Client: Here is my target, a Csx3 family CRISPR-associated protein: MKEDVLFELEEKEKYTILSFRMEKNLVPSALYNLSPPNVNTRKGLILNGRGPIWLYAFLVHFYHPTPFLAVYDPRVGAVVIASHVPEFRPGDVLDIYLGEG

And my starting antibody Fv: VH: EVQLVQSGAEVKKPGSSVKVSCKASGGSSSNYAVSWVRQAPGQGLEWMGVIDTSYGVANYAQKFQGRVTITADESTSTAYMELSSLRSEDTAVYYCARSPGIFSSILALAYWGQGTLVTVSS VL: NFMLTQPHSVSESPGKTVTISCTRSSGDIGRMSVQWYQQRPGSAPTTVIYDNNKRPSGVPDRFSGSIDSSSNSASLTISGLKTEDEADYYCQSRDSSELIGVFGGGTKLTVL

Here is the predicted structure of the unmutated complex.
């Protein structure tokens, strides 16, 4: 295995969960060749993982084309960051327990 | 089938602290939450706080912030609630309750302990 | 920062159907899950409904939960009432932004 970030997808009826983890501390140059997985762009996406702030920012930008994008915060739930659909707006919370990915 | 067994009843003096334990048996998943709920005599249920055992994050009702600490020990499958600076109005039955697990609401409570009576009197 | 309002008491005869309401004062009831708990006198609560309409194992299907967005309320419906259903019933949900739980005031169900 040569990947610095390990991704797993779980596609649900209404959204996809993208979980990620790192086996070692990640350095910023890991972004140079980072290739996040393709997702079903007709469904919203929830990001779930422990990672540095700039990795989260990178992934949020990368997955901007999805109908809505949320990040999982164990202190809150899945927080909507961006939305292209009227059902959600940034700051909305999805009431779902994911645990650590 | 998950069973939650709590520590026994306690009598405490005002100003002291109490620590109630909640041991789970049956089922073995590290992806759940444990909430603590209390009920004063003749009163309704009052939510105190929660701990997520996966990320290890606790959240507390504002009323108890600064007085309550909720922890979990995964090696013993035991959660704890410690309430400090006890007052007579803290006399209540204290319950632990456990979520169904992932994909449910973190504050959904599926399994309940038997309750622990804590009496605060001088 | 919200309340869940339940009727103080309801009563109905054995074999009939009762509905207990739970109205949310602010925020959309449909956004946060609603749970229902039964508490018989002198006993710990037990869960009869979680995640709006799901029954834990061992809860009979005569217990059902529903959400009504137009009235911003949840309902627990108990059909085929039995004397053993006589208990206090609490609804519960969470704050729309913070991970903070809130219980309703409870409803005493009497089966006459």
């Amino acid at each position: 295995m040569k990947e610095d970030v390990l991704f797993e997808l779980e596609e649900k009826e209404k959204y996809t969960i993208l979980s990620f983890r790192m086996e070692k501390n990640l350095v910023p140059s890991a972004l140079y060749n980072l290739s996040p997985p393709n997702v079903n762009t007709r469904k919203g996406l929830i990001l779930n993982g422990r990672g540095p702030i700039w990795l989260y920012a990178f992934l949020v930008h990368f997955y901007h084309p999805t109908p809505f994008l949320a990040v999982y915060d164990p202190r809150v739930g899945a927080v909507v960051i961006a939305s292209h659909v009227p059902e959600f707006r940034p700051g909305d919370v999805l009431d779902i327990y994911l645990g650590e990915g | 089938e998950v069973q939650l067994v709590q520590s026994g009843a306690e009598v405490k003096k005002p100003g002291s602290s109490v620590k109630v334990s909640c041991k789970a048996s049956g089922g073995s998943s590290s992806n759940y939450a444990v909430s603590w709920v209390r009920q004063a005599p003749g009163q309704g249920l009052e939510w105190m706080g929660v701990i997520d055992t996966s990320y290890g994050v606790a959240n507390y009702a504002q009323k108890f912030q600064g007085r309550v600490t909720i922890t979990a020990d995964e090696s013993t499958s035991t959660a704890y609630m410690e309430l400090s600076s006890l007052r007579s109005e803290d006399t209540a039955v204290y319950y632990c309750a456990r979520s169904p697990g992932i994909f449910s609401s973190i504050l959904a409570l599926a399994y309940w302990g038997q309750g622990t009576l804590v009496t605060v009197s001088s | 920062n919200f309340m869940l309002t339940q009727p103080h008491s309801v009563s109905e005869s054995p074999g009939k159907t009762v509905t207990i309401s739970c109205t949310r004062s602010s925020g959309d009831i449909g956004r946060m899950s609603v749970q229902w708990y039964q508490q018989r006198p002198g006993s710990a609560p037990t869960t009869v409904i979680y995640d709006n309409n799901k029954r834990p194992s061992g809860v009979p299907d005569r217990f059902s939960g529903s959400i009504d967005s137009s009235s911003n309320s949840a309902s627990l419906t108990i059909s085929g009432l039995k004397t053993e259903d006589e208990a206090d019933y609490y609804c519960q949900s969470r704050d729309s932004s913070e991970l903070i739980g809130v219980f309703g005031g409870g409803t005493k169900l009497t089966v006459l």

How does it sit?

Consultant: The structures are computed, and each change's effect is inferred from a modelled interface, not measured. With each chain numbered sequentially, the heavy-chain loops surround target Y97, and CDR-H3 pairs with its backbone. The light chain meets an acidic patch, where light-chain R31 and R94 form salt bridges with target D92 and D95, respectively.

Client: What happens with heavy-chain V to W at position 57, heavy-chain I to E at 102 and light-chain R to Y at 94?

Consultant: Predicted binding gets far weaker, with no reliable pose. Losing the salt bridge to target D95 or crowding target P74 and R75 could be responsible, but the substitutions are not separated.

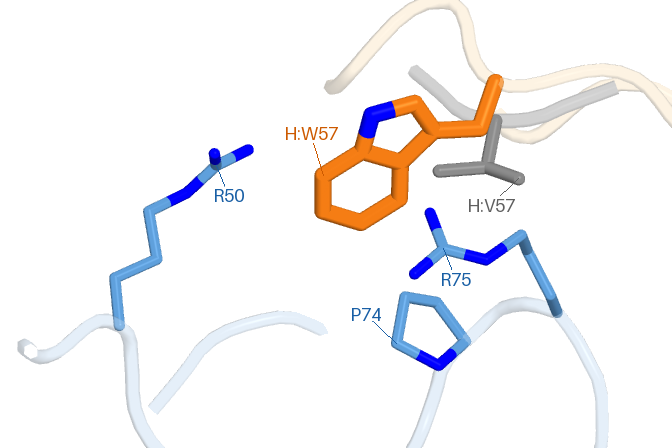
Heavy-chain V to W at 57, overlaid on the earlier pose, with the old side chain gray, the new orange, and target R50, P74 and R75 blue. Only one of the repeated predictions is pictured each time, with dashes for its possible hydrogen bonds; the text goes by what most predictions agree on, which may be fewer bonds.

Client: And heavy-chain Y to R at position 55 with light-chain E to G at 98?

Consultant: That is a far poorer predicted binder. The tyrosine hydrogen-bonded to target N48 and R50, while the glutamate had no stable contact. Without a dependable pose, the cause stays open.

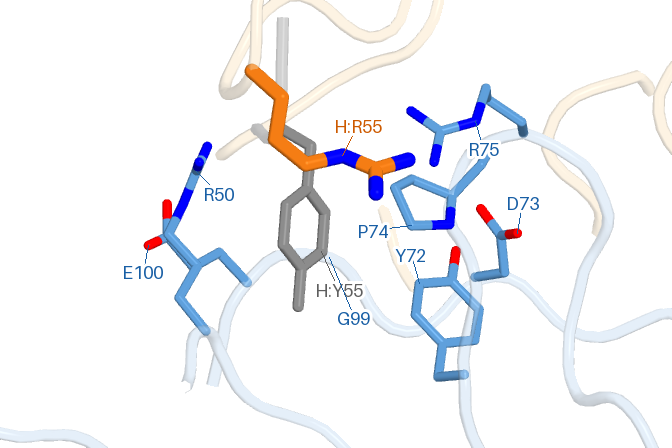
Heavy-chain Y to R at 55, overlaid on the earlier pose near target R50, Y72 and P74.

Client: What about heavy-chain I to E at position 102 alone?

Consultant: It is predicted to be advantageous, giving the best design so far. Isoleucine lay against target Y97 and L98; glutamate keeps the L98 contact and hydrogen-bonds to the target G99 backbone. That polar anchor may explain the gain.

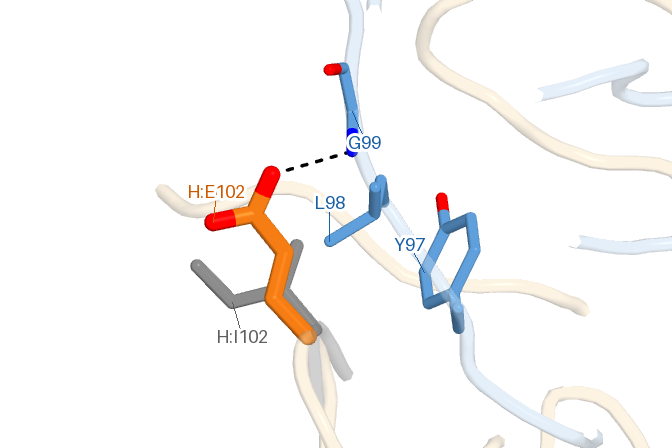
Heavy-chain I to E at 102, beside target Y97, L98 and G99.

Client: Building on that, heavy-chain S to T at position 104?

Consultant: The modelled interaction gets weaker. The backbone bond to target Y97 survives, but heavy-chain D52 loses its hold on that tyrosine. New contacts elsewhere apparently do not compensate.

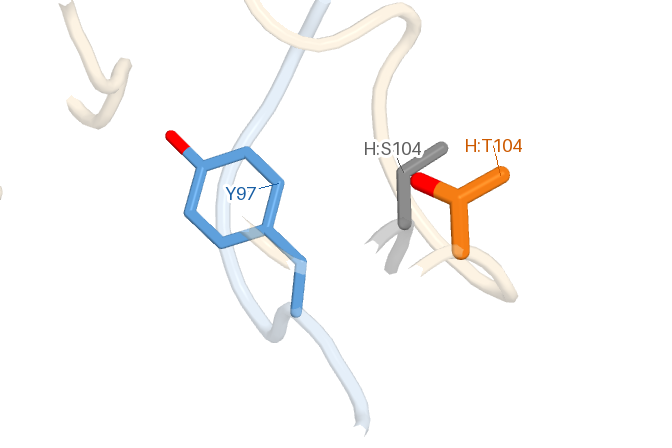
Heavy-chain S to T at 104, beside target Y97.

Client: Suppose that same substitution comes with heavy-chain Y to R at position 55?

Consultant: This is a better predicted binder, and both substitutions carry forward. Arginine gives up target R50, keeps the bond to N48 and adds one to the L98 backbone. Since threonine alone hurt, arginine appears responsible, perhaps because its long side chain reaches backbone oxygens. Its earlier failure came in a different sequence context.

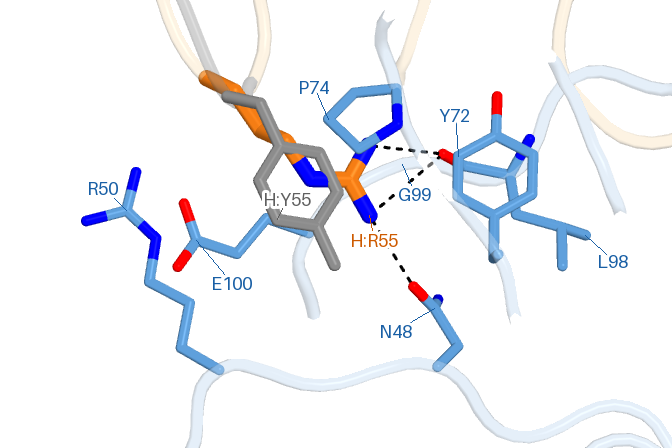
Heavy-chain Y to R at 55, among target N48, R50 and L98.

Client: Next, heavy-chain D to N at position 52 and E to I at 102?

Consultant: The pair is predicted to be very damaging, and no credible pose emerges. The original acids hydrogen-bonded to target Y97 and G99, so two anchors may be disturbed at once.

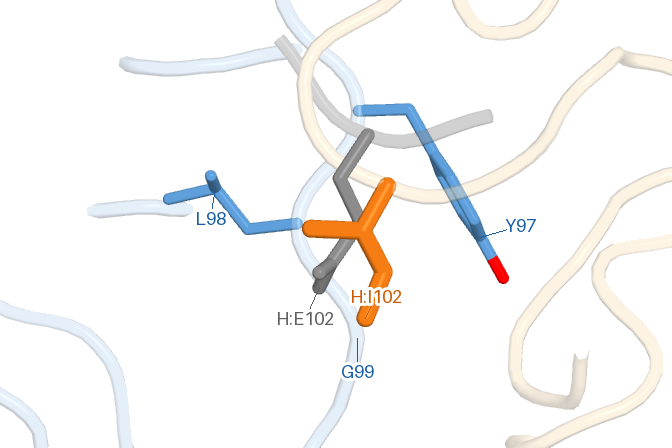
Heavy-chain E to I at 102, near target Y97, L98 and G99.

Client: In the light chain, R to Y at position 31 and S to N at 33?

Consultant: Modelled binding weakens sharply. Asparagine still bonds to target D95, but tyrosine merely rests against target D92, losing the salt bridge and the bond to the E87 backbone. The missing positive charge is a plausible cause.

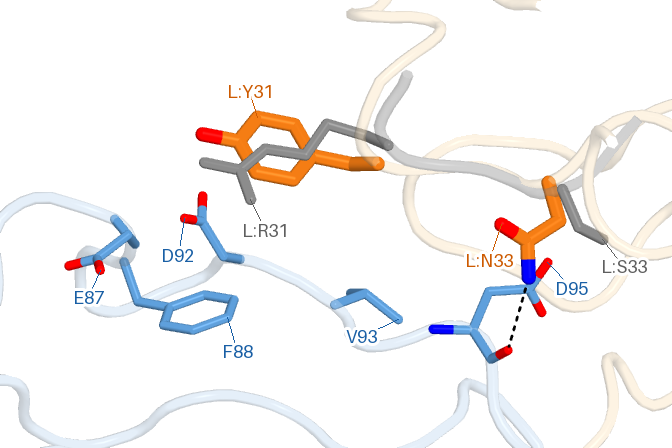
Light-chain R to Y at 31 and S to N at 33, facing target E87, D92 and D95.

Client: How about heavy-chain R to Y at position 55 with light-chain S to N at 96?

Consultant: It is a poorer predicted binder. Tyrosine regains target R50 but drops the L98 backbone bond. Light-chain position 96 only grazes target V93 either way, so I suspect the arginine's removal.

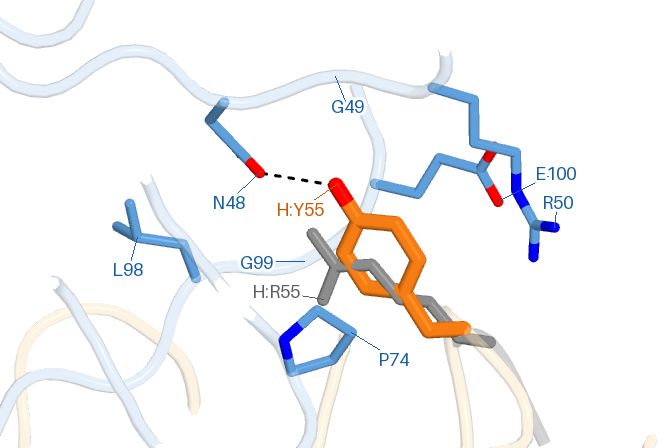
Heavy-chain R to Y at 55, near target N48, R50 and L98.

Client: And heavy-chain F to W at position 103 with light-chain M to R at 32?

Consultant: Predicted binding falls steeply, leaving no trustworthy pose. Phenylalanine touched target E10, K12 and L98, and methionine touched target V93 and D95. Either replacement might fit badly.

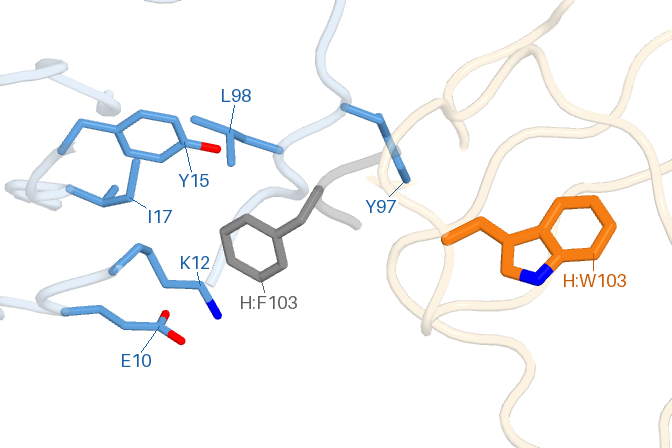
Heavy-chain F to W at 103, overlaid on the earlier pose near target E10, K12 and L98.

Client: This round has heavy-chain S to N at position 99, F to G at 103 and T to I at 104. What follows?

Consultant: The modelled interaction gets stronger, making this the best design so far. Heavy-chain positions 103 and 104 keep their backbone bonds to target Y97, which heavy-chain 99 still only brushes. The aromatic ring's contacts are dispensable here. Glycine might let the loop settle more easily, but the contacts do not explain the gain or single out a substitution.

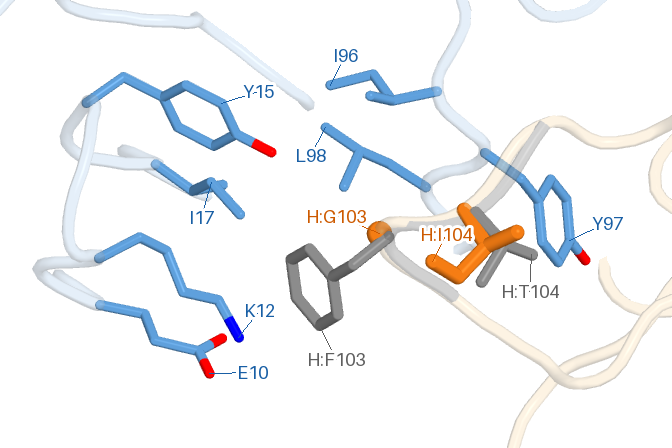
Heavy-chain F to G at 103 and T to I at 104, along target I96, Y97 and L98.

Client: From there, heavy-chain R to Y at position 55 and I to R at 106?

Consultant: That makes a much poorer predicted binder. Tyrosine loses the bonds to the target L98 and G99 backbone. The new arginine stays against target Y97 and bonds to the P74 backbone, but light-chain L99 loses contact with target R75. Both substitutions may contribute.

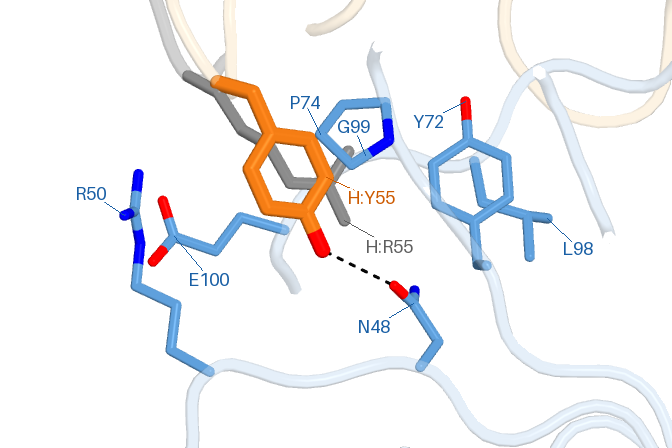
Heavy-chain R to Y at 55, beside target P74, L98 and G99.

Client: What does heavy-chain D to N at position 52 do by itself?

Consultant: It is predicted to be severely damaging. Asparagine still touches target Y97 but no longer hydrogen-bonds to it, and heavy-chain S54 and R55 lose contacts too. The carboxylate probably accepts a bond from the tyrosine hydroxyl and helps position the loop, which a similarly sized amide does less well.

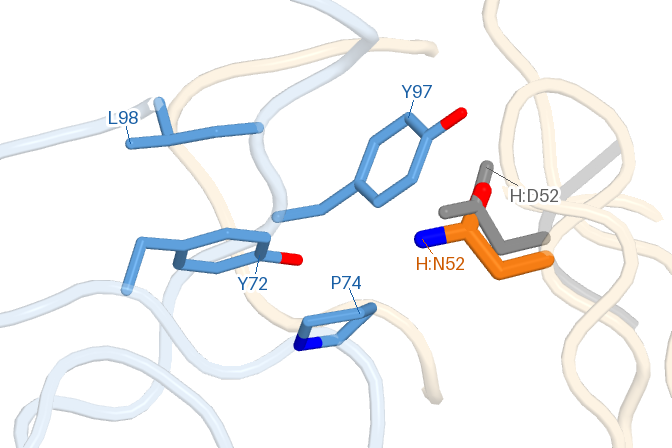
Heavy-chain D to N at 52, near target Y72, P74 and Y97.

Client: Then heavy-chain N to A at position 31 with light-chain R to M at 94?

Consultant: Expected binding is far weaker. Alanine keeps target Y97 but loses G99 and the E100 backbone bond. Methionine hardly reaches target D95, forfeiting the salt bridge and the V76 backbone bond. Nonpolar side chains cannot supply these links, though which loss matters more is unclear.

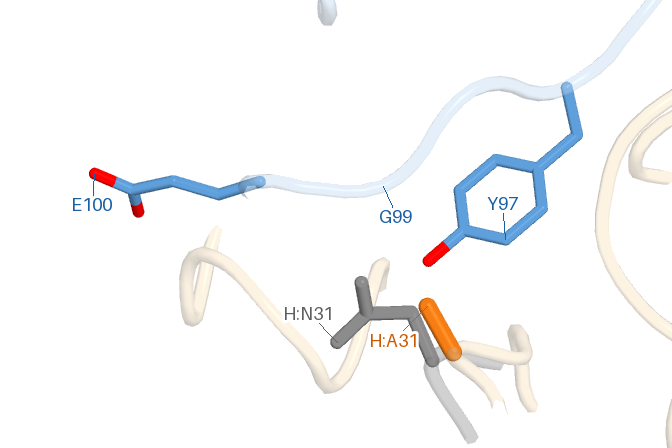
Heavy-chain N to A at 31, beside target Y97, G99 and E100.

Client: And heavy-chain R to Y at position 55 with I to T at 104?

Consultant: The computed interaction weakens. Threonine preserves the pairing with target Y97, but tyrosine lacks arginine's bonds to target L98 and G99. Light-chain S33 also loses its bonds to target D95, suggesting a shift across the interface.

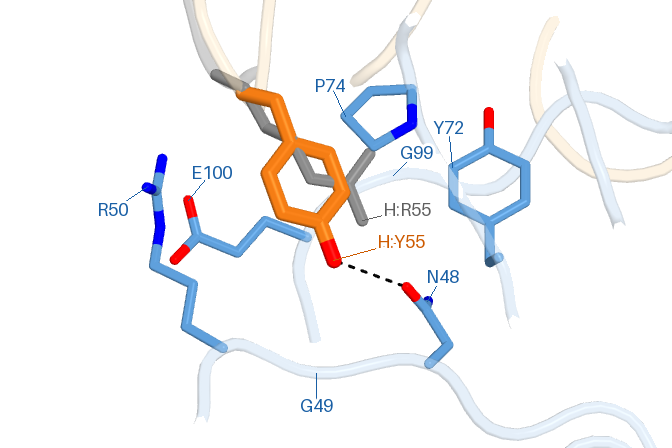
Heavy-chain R to Y at 55, near target N48, R50 and G99.

Client: What of heavy-chain E to I at position 102 and I to S at 104?

Consultant: Restoring those starting residues is predicted to be damaging. Backbone pairing with target Y97 persists, but isoleucine touches target G99 without bonding to it. That fits a useful role for glutamate, although serine may share the blame.

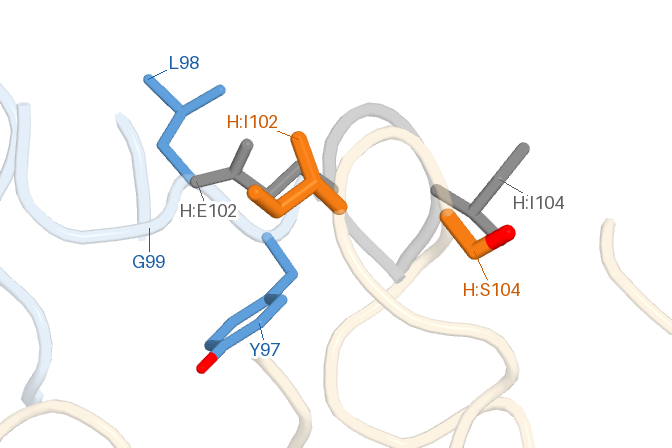
Heavy-chain E to I at 102 and I to S at 104, along target Y97, L98 and G99.

Client: Now heavy-chain R to Y at position 55 and N to T at 99, plus light-chain M to F at 32?

Consultant: The result is a far poorer predicted binder. Tyrosine trades bonds to target L98 and G99 for G49 and R50. Threonine remains peripheral, and phenylalanine touches target V93 and D95 as methionine did, so the contacts leave the size of the drop unexplained.

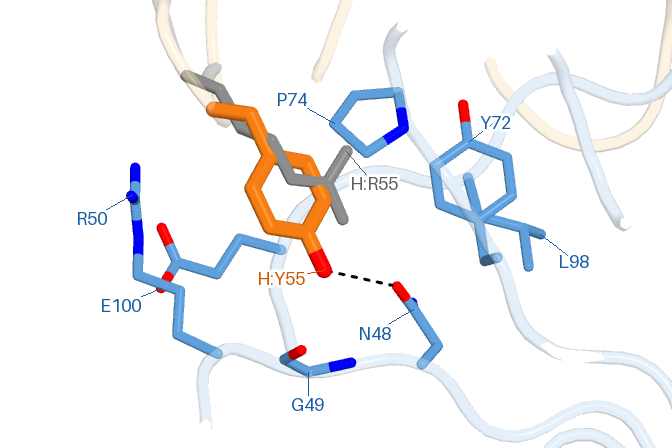
Heavy-chain R to Y at 55, beside target G49, R50 and L98.

Client: How do heavy-chain N to R at position 31, R to Y at 55 and N to Y at 99 fare?

Consultant: The modelled interaction gets much weaker. Heavy-chain position 31 keeps its bond to target E100 but leaves Y97 and G99. Heavy-chain Y55 misses target L98 and G99, and heavy-chain Y99 finds no lasting partner. Together they seem to loosen the grip on the target's tail.

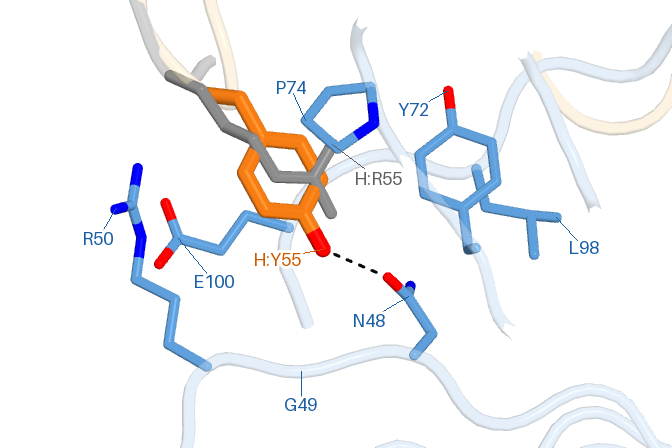
Heavy-chain R to Y at 55, among target R50, L98 and E100.

Client: And heavy-chain E to Y at position 102 alone?

Consultant: It is predicted to be highly damaging. Tyrosine retains only target L98, losing the Y97 contact and G99 backbone bond, and heavy-chain R55 loses its own bond to target G99. The rigid ring probably cannot reproduce glutamate's bonding geometry.

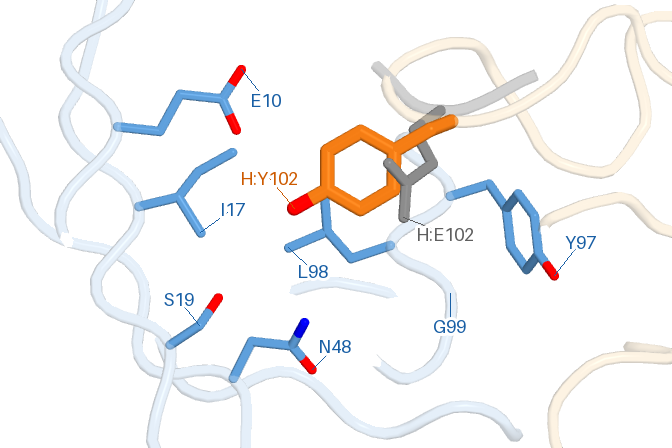
Heavy-chain E to Y at 102, near target Y97, L98 and G99.

Client: Which design comes out best overall?

Consultant: The one from round ten, a far better predicted binder than the start. It carries heavy-chain R55, N99, E102, G103 and I104, with the light chain unchanged: VH: EVQLVQSGAEVKKPGSSVKVSCKASGGSSSNYAVSWVRQAPGQGLEWMGVIDTSRGVANYAQKFQGRVTITADESTSTAYMELSSLRSEDTAVYYCARNPGEGISILALAYWGQGTLVTVSS VL: NFMLTQPHSVSESPGKTVTISCTRSSGDIGRMSVQWYQQRPGSAPTTVIYDNNKRPSGVPDRFSGSIDSSSNSASLTISGLKTEDEADYYCQSRDSSELIGVFGGGTKLTVL

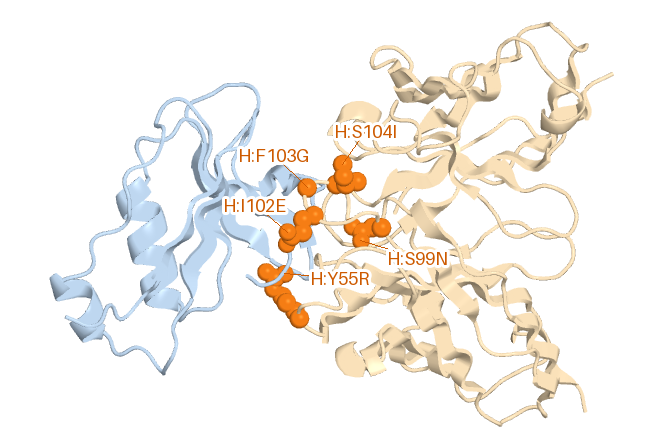
The final complex, with the target pale blue, the binder pale orange and side chains that differ from the start as orange spheres.

Client: So what does this target want from a binder?

Consultant: The predictions favor a hydrogen-bond network around target Y97 through E100. Keep heavy-chain D52 for the tyrosine, and heavy-chain E102 and R55 together for the neighboring backbone. Heavy-chain positions 103 and 104 pair through their backbones, and glycine and isoleucine do well there alongside heavy-chain N99.

They also favor light-chain R31 and R94 against target D92 and D95, plus light-chain M32 and heavy-chain N31, though that evidence comes from combined substitutions. Avoid asparagine at heavy-chain 52, isoleucine or tyrosine at heavy-chain 102, a return to tyrosine at heavy-chain 55, and removing the positive charges that face the target's acidic patch.